Sequence variation in a minibinder designed against a Corynebacterium GntR-family regulator

The target is a GntR-family transcriptional regulator from Corynebacterium, and the sequence used may represent one domain of it.

Target sequence: MEQLAASITASINIGILVPGVQLSEVALAQQYGVSRNTLREAFRLLARDGLVEHVPHRGVFVRTMTAHDLKDIYAYRRFVELGAITYAYSDAHRTLDCLRRMRVACDHGEAGMLAENWIDVGNANVDFHQAIVDFVGSAFLTRNARIALAQSRLAFLVHPNGNDVHSPFVKKNRYIVNLLATGEVAAAHDELSTYLDRAESINLKLVADGNEDSE

Starting minibinder, 73 residues: SNEGLSPESKRLLEILEKKENEGTDRLFELGEATELAKENGDDERYEKLREKTKKLKAFMRKLRKYQDEIENQ

The predicted pose of the binder on its target:
Amino acid sequence: MEQLAASITASINIGILVPGVQLSEVALAQQYGVSRNTLREAFRLLARDGLVEHVPHRGVFVRTMTAHDLKDIYAYRRFVELGAITYAYSDAHRTLDCLRRMRVACDHGEAGMLAENWIDVGNANVDFHQAIVDFVGSAFLTRNARIALAQSRLAFLVHPNGNDVHSPFVKKNRYIVNLLATGEVAAAHDELSTYLDRAESINLKLVADGNEDSE
Amino acid sequence: SNEGLSPESKRLLEILEKKENEGTDRLFELGEATELAKENGDDERYEKLREKTKKLKAFMRKLRKYQDEIENQ
């Protein structure tokens, strides 16, 4: 069940299931080799996580993010990520694991930038910020940050091609993890604070521009 | 930002960034070895690894500072 919901989430993240699209129970149940009842249960999990929504009499749709949704998500991200980064070096093994994951994310983001694969850049960015939250070692924070970051990702998927909104942040991600690697946690925190302000501003502009095009 | 940097400065930054990434890889390897030495009660190896880590961190801070100076020209 949770594996099926994770597989559908992955399809959303790689742009196969785009924001606003209706999810066909028949087609997806056939594709994943599951019963339609099993698929409906996965949809309930995805709806609980804010990735899809049930529209009465119309079905299940991949959620489209609003400006209000983005402001709400970035409020969450500021409190959680800025707090979590100060936990770097609170536990030696967890810090090493999180820093390694951040470095791997930077490598993937840099490779995606060279390949002009903005989906890979965006997914690498999610992995980078998840590892920041994981400095705390809280399963509750880990799970809820994954949800918030996945919803944040939905806004970028409205403009998957020709829109490289993540590209300016690839070097900044590397800069932040290198500051953390040398123990400069306060400097990394301040860079992340500025980073999140800029990311929100860019995302709000993209959502506003997209709405004008649809009307 | 690399806008307005000479081609030579951009090439130098690429080299320095690669060295920085390699140094970060060494910091993580040292961190893992240091924790293992601590778990095994090997105090002599623990202190040697801590000293190597301290020296590498200092070098890496200088490397980052040099990159910042190039980027802010």

All structures and effects on binding described here are computed predictions, presumably reasonable estimates, and none has been measured.

The starting design serves as the first template, the best design so far on which each step is built. The first mutation, E39D, shortens a glutamate on the binder's first helix that hydrogen-bonds to target His93. The predicted effect is neutral, and the template keeps Glu39. Aspartate has the same charge but scarcely reaches His93, which suggests that this hydrogen bond contributes little.

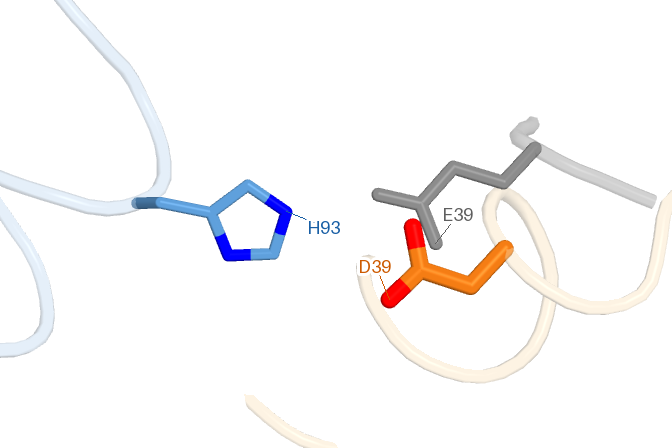
E39D beside target His93, with the old side chain in gray, the new one in orange and the target in blue. Each close-up shows one of several predicted models, with close polar atoms joined by dashes; only those that persist from model to model count as bonds in the text.

The second step, N21V/T24E, also alters the first helix. Binder Asn21 only grazes target Arg174 and Asn178, whereas Thr24 rests against target Arg103 and hydrogen-bonds to Asn178. The predicted effect is strongly negative, and the pair is discarded. The variant cannot be placed reliably on the target. A long, charged glutamate may fit poorly where a small hydroxyl side chain sat, although the loss of the amide at position 21 could also be responsible.

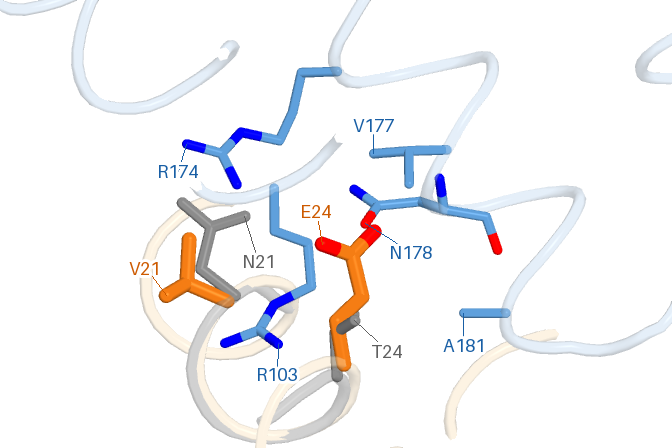
N21V/T24E overlaid on the template's pose, near target Arg103, Arg174 and Asn178.

F28W enlarges a first-helix ring that lies against target Leu99, Arg103 and Ala181. This mutation has a large negative predicted effect, so Phe28 stays. No dependable binding arrangement emerges. Leucine, alanine and the aliphatic stem of arginine offer a nonpolar surface, but there is probably too little room here for an indole.

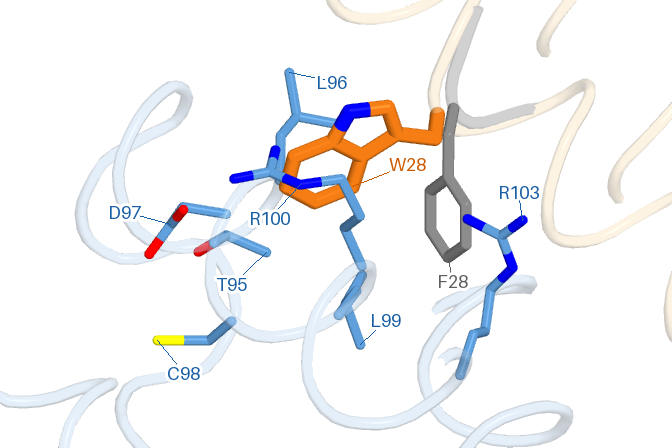
F28W overlaid on the template's pose, among target Leu96, Leu99, Arg100 and Arg103.

One turn along the helix, E32Q removes the charge from binder Glu32, which makes only marginal contact with target Leu96 and Arg100. The predicted effect is strongly negative, and the template is unchanged. The binder's position becomes uncertain. Attraction to Arg100 may play a part, but such slight contacts do not explain so large a result.

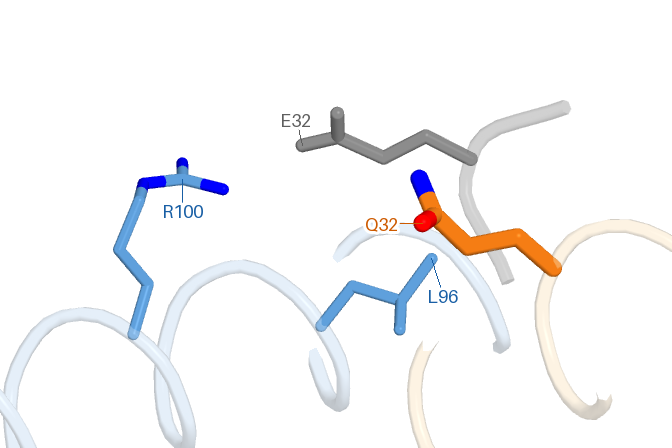
E32Q with target Leu96 and Arg100.

D25E lengthens the first-helix aspartate that forms a salt bridge with target Arg103. Its predicted effect is large and negative, and Asp25 is retained. Although the charge is conserved, the variant yields no trustworthy complex. The salt bridge may depend on a carboxylate held close to the helix, in which case an extra methylene would misplace it.

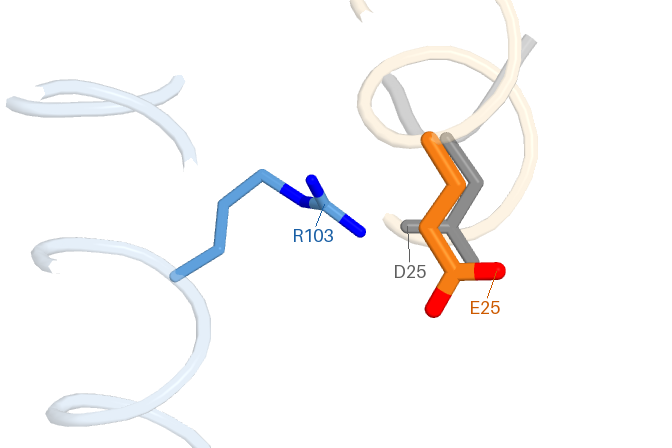
D25E overlaid on the template's pose, beside target Arg103.

E35R/R61H changes both helices. On the first, Glu35 lies against target Ala92 and His93; on the second, Arg61 contacts target Thr182 and Glu184 and hydrogen-bonds to the Thr182 backbone. Together the mutations have a strongly negative predicted effect, and neither is kept. The binder has no well-defined placement. Histidine lacks arginine's reach and most of its charge, while position 35 undergoes a charge reversal, and either could account for the result.

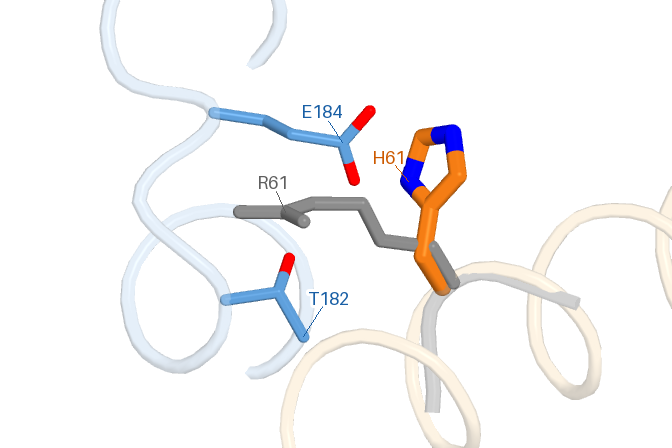
R61H overlaid on the template's pose, with target Thr182 and Glu184.

R64F puts an aromatic ring in place of a second-helix arginine that leans on target Tyr175. The predicted effect is strongly positive, and this variant becomes the template. Phe64 keeps the Tyr175 contact and also meets target Asn178, Leu179, Thr182 and Glu184. Elsewhere, binder Asn21 gains a hydrogen bond to Asn178, Arg61 gains a salt bridge to Glu184, and Leu27 shifts from target Ala181 to Thr182. Binder Glu20 and Glu35 lose their packing against target Asn178 and Ala92, respectively. A rigid, nonpolar ring probably covers the patch around Tyr175 and Leu179 better than a flexible, charged chain does.

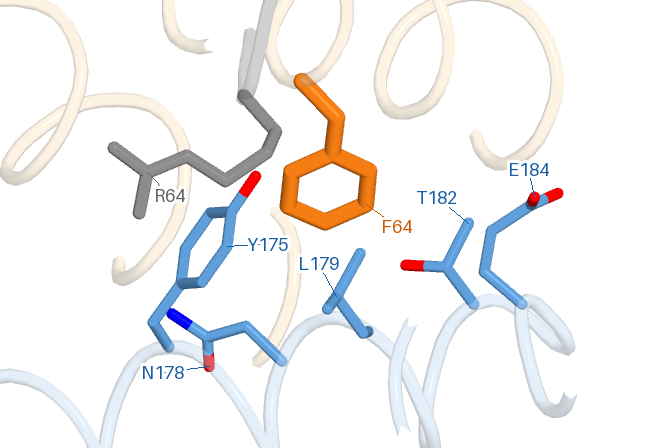
R64F among target Tyr175, Asn178, Leu179, Thr182 and Glu184.

The next step is F28Y/M60E. In the new template, Phe28 touches target Leu96, Leu99, Arg100 and Arg103, while Met60 on the second helix rests on target Thr182. The predicted effect is strongly negative, and the template stands. No reliable complex is obtained. Both mutations bring polar groups to positions where nonpolar side chains met the target, so the cost of stripping water from either group is a plausible cause.

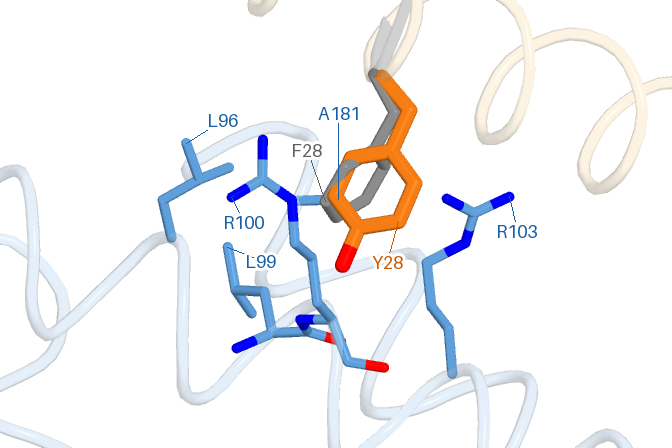
F28Y overlaid on the template's pose, near target Leu96, Leu99, Arg100, Arg103 and Ala181.

In E20Q/Y66R, the first-helix Glu20 being replaced only brushes target Tyr175 and Asn178, and the second-helix Tyr66 has no consistent contact with the target. The predicted effect is positive, and both mutations enter the template. Gln20 now lies against Tyr175, while Arg66 still has no steady partner on the target. A neutral amide may sit beside the aromatic ring more easily than a carboxylate, but the pair also makes the binder's net charge more positive, and the contributions cannot be separated.

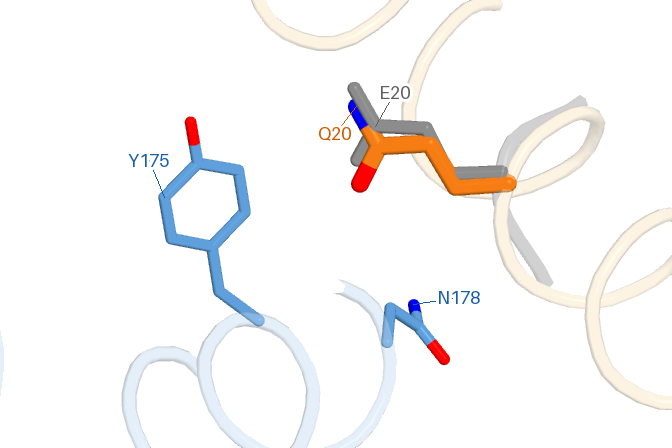
E20Q with target Tyr175 and Asn178.

L27P replaces a first-helix leucine that contacts target Thr182. A large negative effect is predicted, and Leu27 is kept. The variant has no dependable position on the target. Proline cannot donate the backbone hydrogen bond that a helix requires, so it probably distorts the segment carrying binder Thr24, Asp25 and Phe28, besides removing the leucine's own contact.

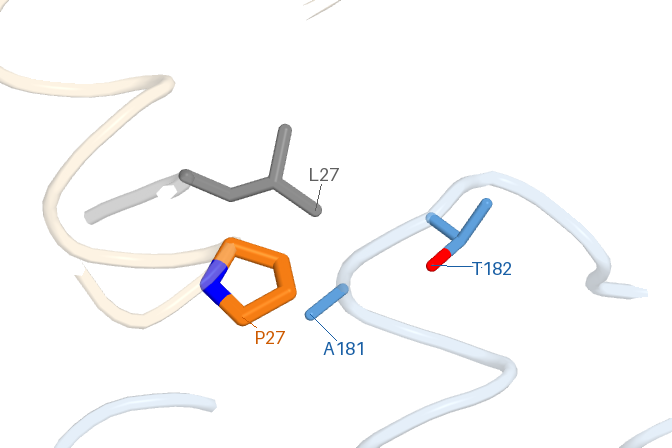
L27P overlaid on the template's pose, beside target Ala181 and Thr182.

Q20V/M60S shortens two binder side chains, Gln20 against target Tyr175 and Met60 against target Thr182. The predicted effect of the pair is strongly negative, and it is set aside. Val20 contacts target Asn178 instead, and Ser60 still reaches Thr182. Binder Arg61 gains a hydrogen bond to the Thr182 backbone, but the salt bridge from binder Glu17 to target Lys171 disappears, as do the contacts of Asn21 with target Arg174 and Phe28 with target Arg100. These losses suggest a less well seated first helix, though neither mutation can be singled out.

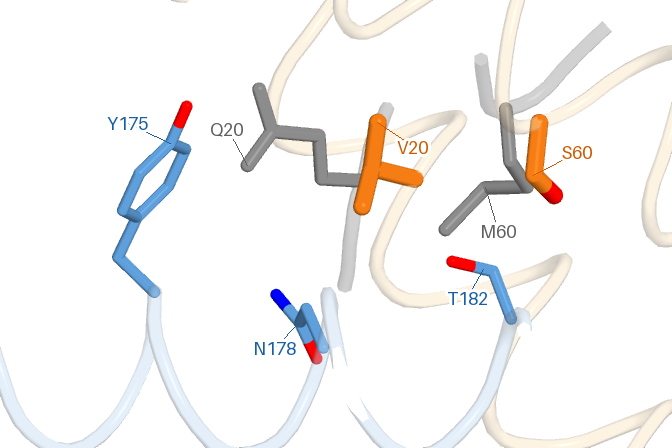
Q20V/M60S with target Tyr175, Asn178 and Thr182.

F64R restores arginine where the binder's ring touches target Tyr175, Asn178, Leu179, Thr182 and Glu184. The predicted effect is strongly negative, and Phe64 remains. The arginine is nonetheless well connected: it lies against Tyr175 and Leu179, hydrogen-bonds to Thr182 and the Asn178 backbone, and forms a salt bridge with Glu184. Binder Arg61 and Asp68 also gain hydrogen bonds. On the first helix, however, Glu17, Gln20 and Asn21 lose their contacts with target Lys171, Tyr175 and Arg174, respectively. The added polar bonds apparently do not compensate for the ring's nonpolar packing and the first-helix contacts that accompany it.

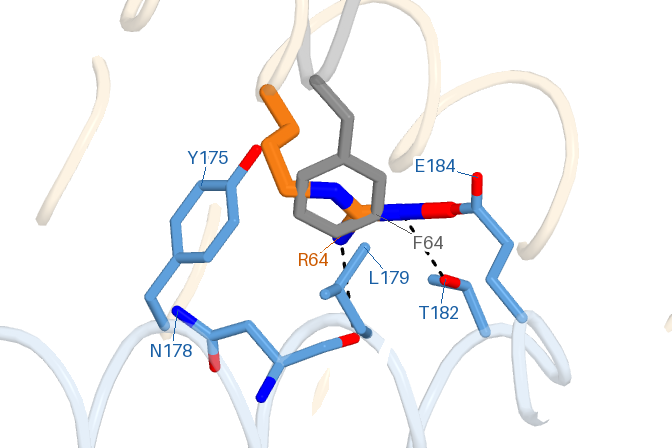
F64R among target Tyr175, Asn178, Leu179, Thr182 and Glu184.

N21H/R61M alters two polar contacts. Binder Asn21 rests on target Arg174 and hydrogen-bonds to target Asn178, and binder Arg61 forms a salt bridge with target Glu184. Here the predicted effect is large and negative, leaving the template as it was. The complex is no longer modelled with confidence. Methionine cannot form the salt bridge, and histidine may not reproduce the geometry of the smaller amide; either change could be decisive.

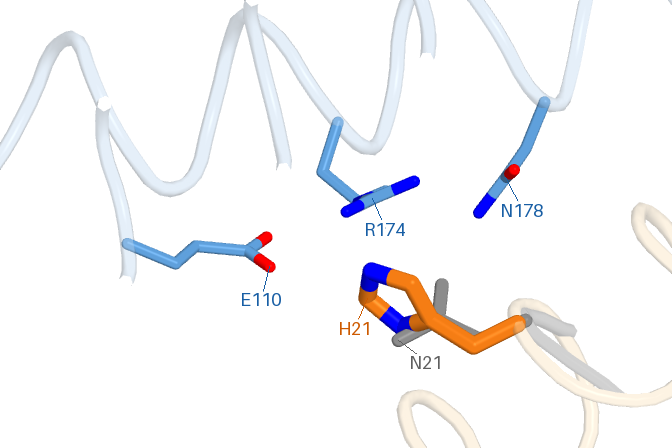
N21H overlaid on the template's pose, near target Glu110, Arg174 and Asn178.

F28I substitutes a branched aliphatic side chain for the binder ring that contacts target Leu96, Leu99, Arg100 and Arg103. The predicted effect is positive, and Ile28 joins the template. It touches only Leu99 and Arg103, but binder Leu27 regains target Ala181, and Glu35 settles against target Ala92 and His93. Binder Gln20 and Gln67 lose their packing with target Tyr175. A more compact nonpolar residue may let the neighboring turns of the first helix approach the target, which would also fit the result with tryptophan.

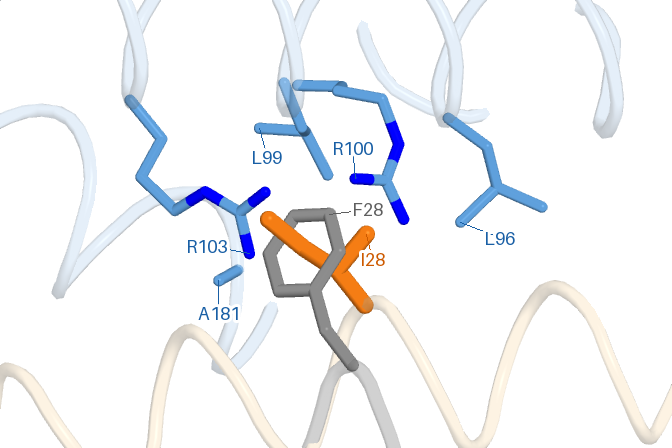
F28I among target Leu96, Leu99, Arg100, Arg103 and Ala181.

D68N neutralizes a second-helix aspartate that only just reaches target Tyr175. Essentially no effect is predicted, and the template retains Asp68. Asparagine makes the same glancing contact, so the charge at this edge of the interface seems unimportant.

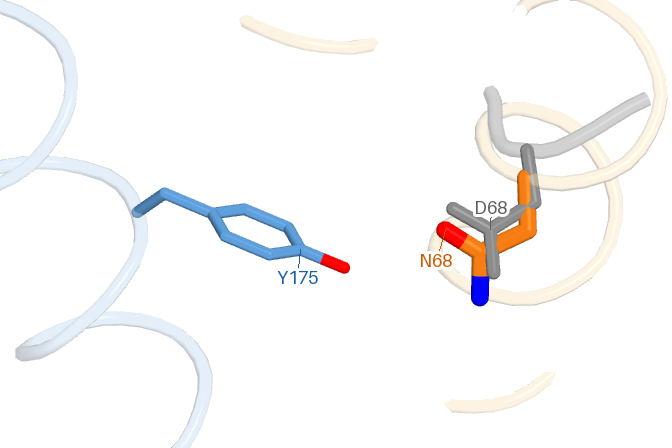
D68N beside target Tyr175.

I28Y/M60L changes binder Ile28, which lies on target Leu99 and Arg103, together with Met60, which lies on target Thr182. The predicted effect is strongly negative, and neither mutation is carried forward. Tyr28 contacts target Arg103 and Ala181 but leaves Leu99, while Leu60 still meets Thr182. Binder Gln67 regains target Tyr175, whereas Glu35 and Arg61 lose their packing against target His93 and Thr182, respectively. Both variants containing Tyr28 fare poorly, consistent with a site that disfavors bulk and polarity, but both also alter Met60, so the cause remains open.

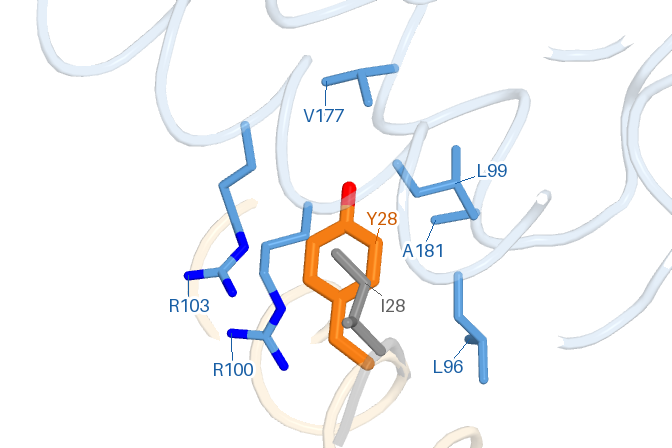
I28Y near target Leu96, Leu99, Arg100, Arg103, Val177 and Ala181.

I28K introduces lysine in place of the same isoleucine, against target Leu99 and Arg103. The mutation has a large negative predicted effect, and Ile28 stays. No convincing placement of the binder is found. A positive charge is probably unwelcome both on the nonpolar surface of Leu99 and close to target Arg100 and Arg103.

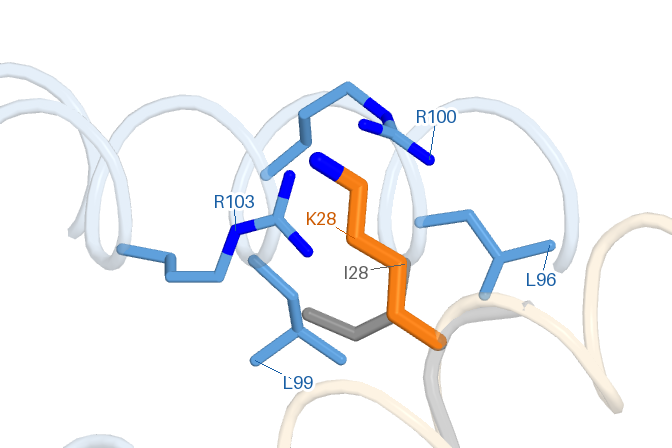
I28K overlaid on the template's pose, among target Leu96, Leu99, Arg100 and Arg103.

E32Q is then applied to the current template, in which binder Glu32 forms a salt bridge with target Arg100. The predicted effect is neutral, and Glu32 is kept. Gln32 loses the salt bridge and only skims target Leu96. The same mutation is strongly negative in the starting design, where that bridge is absent, so the local contacts do not explain the difference. The rest of the interface may now be better able to tolerate the change.

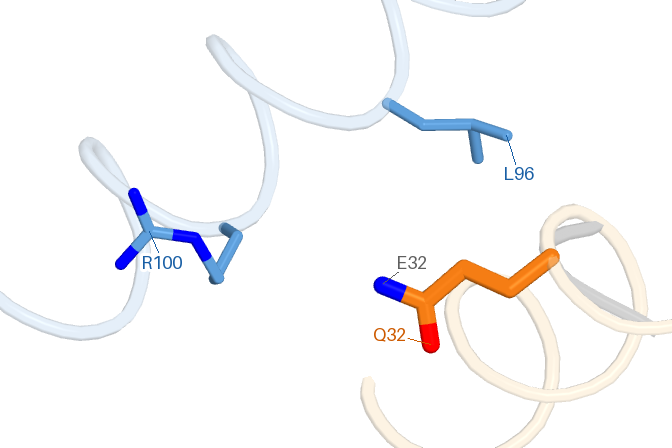
E32Q with target Leu96 and Arg100.

The best design overall carries E20Q/F28I/R64F/Y66R. Relative to the start, the combined predicted effect is strongly positive, and the interface is modelled with confidence.

Final sequence: SNEGLSPESKRLLEILEKKQNEGTDRLIELGEATELAKENGDDERYEKLREKTKKLKAFMRKLFKRQDEIENQ

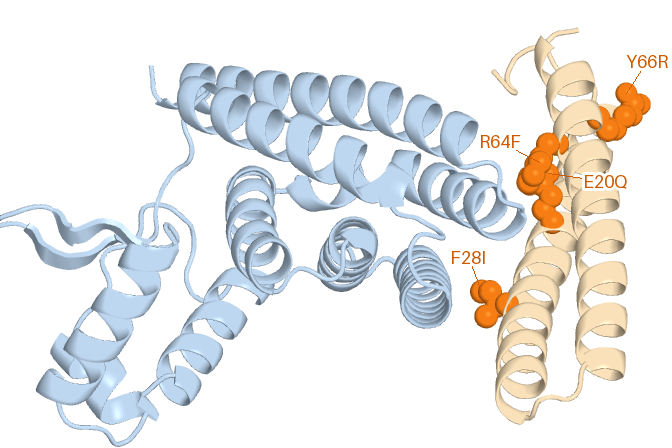
The whole final complex, with the target in pale blue, the binder in pale orange and the side chains that differ from the start as orange spheres.

The predictions favor a binder that presents two nonpolar side chains of different shape to this target. At position 64 they prefer phenylalanine, spread over target Tyr175, Asn178, Leu179 and Thr182, even to an arginine that makes more polar bonds. At position 28 they prefer compact isoleucine against target Leu99 and Arg103, with phenylalanine behind it and tryptophan and lysine strongly disfavored. Binder Leu27 and Met60 add nonpolar contact around target Ala181 and Thr182.

Around these residues, the favored design keeps polar side chains of suitable length. Binder Asp25 pairs with target Arg103; Gln20, Asn21 and Thr24 hydrogen-bond to target Asn178; and Arg61 engages target Thr182 and Glu184. The evidence for positions 20, 21, 24, 60 and 61 comes only from paired mutations and is correspondingly less certain. Conservative changes appear tolerated at binder positions 39 and 68, and at 32 only in the improved template. The predictions argue against added bulk or positive charge at position 28, a longer acid at 25, proline at 27 and arginine at 64.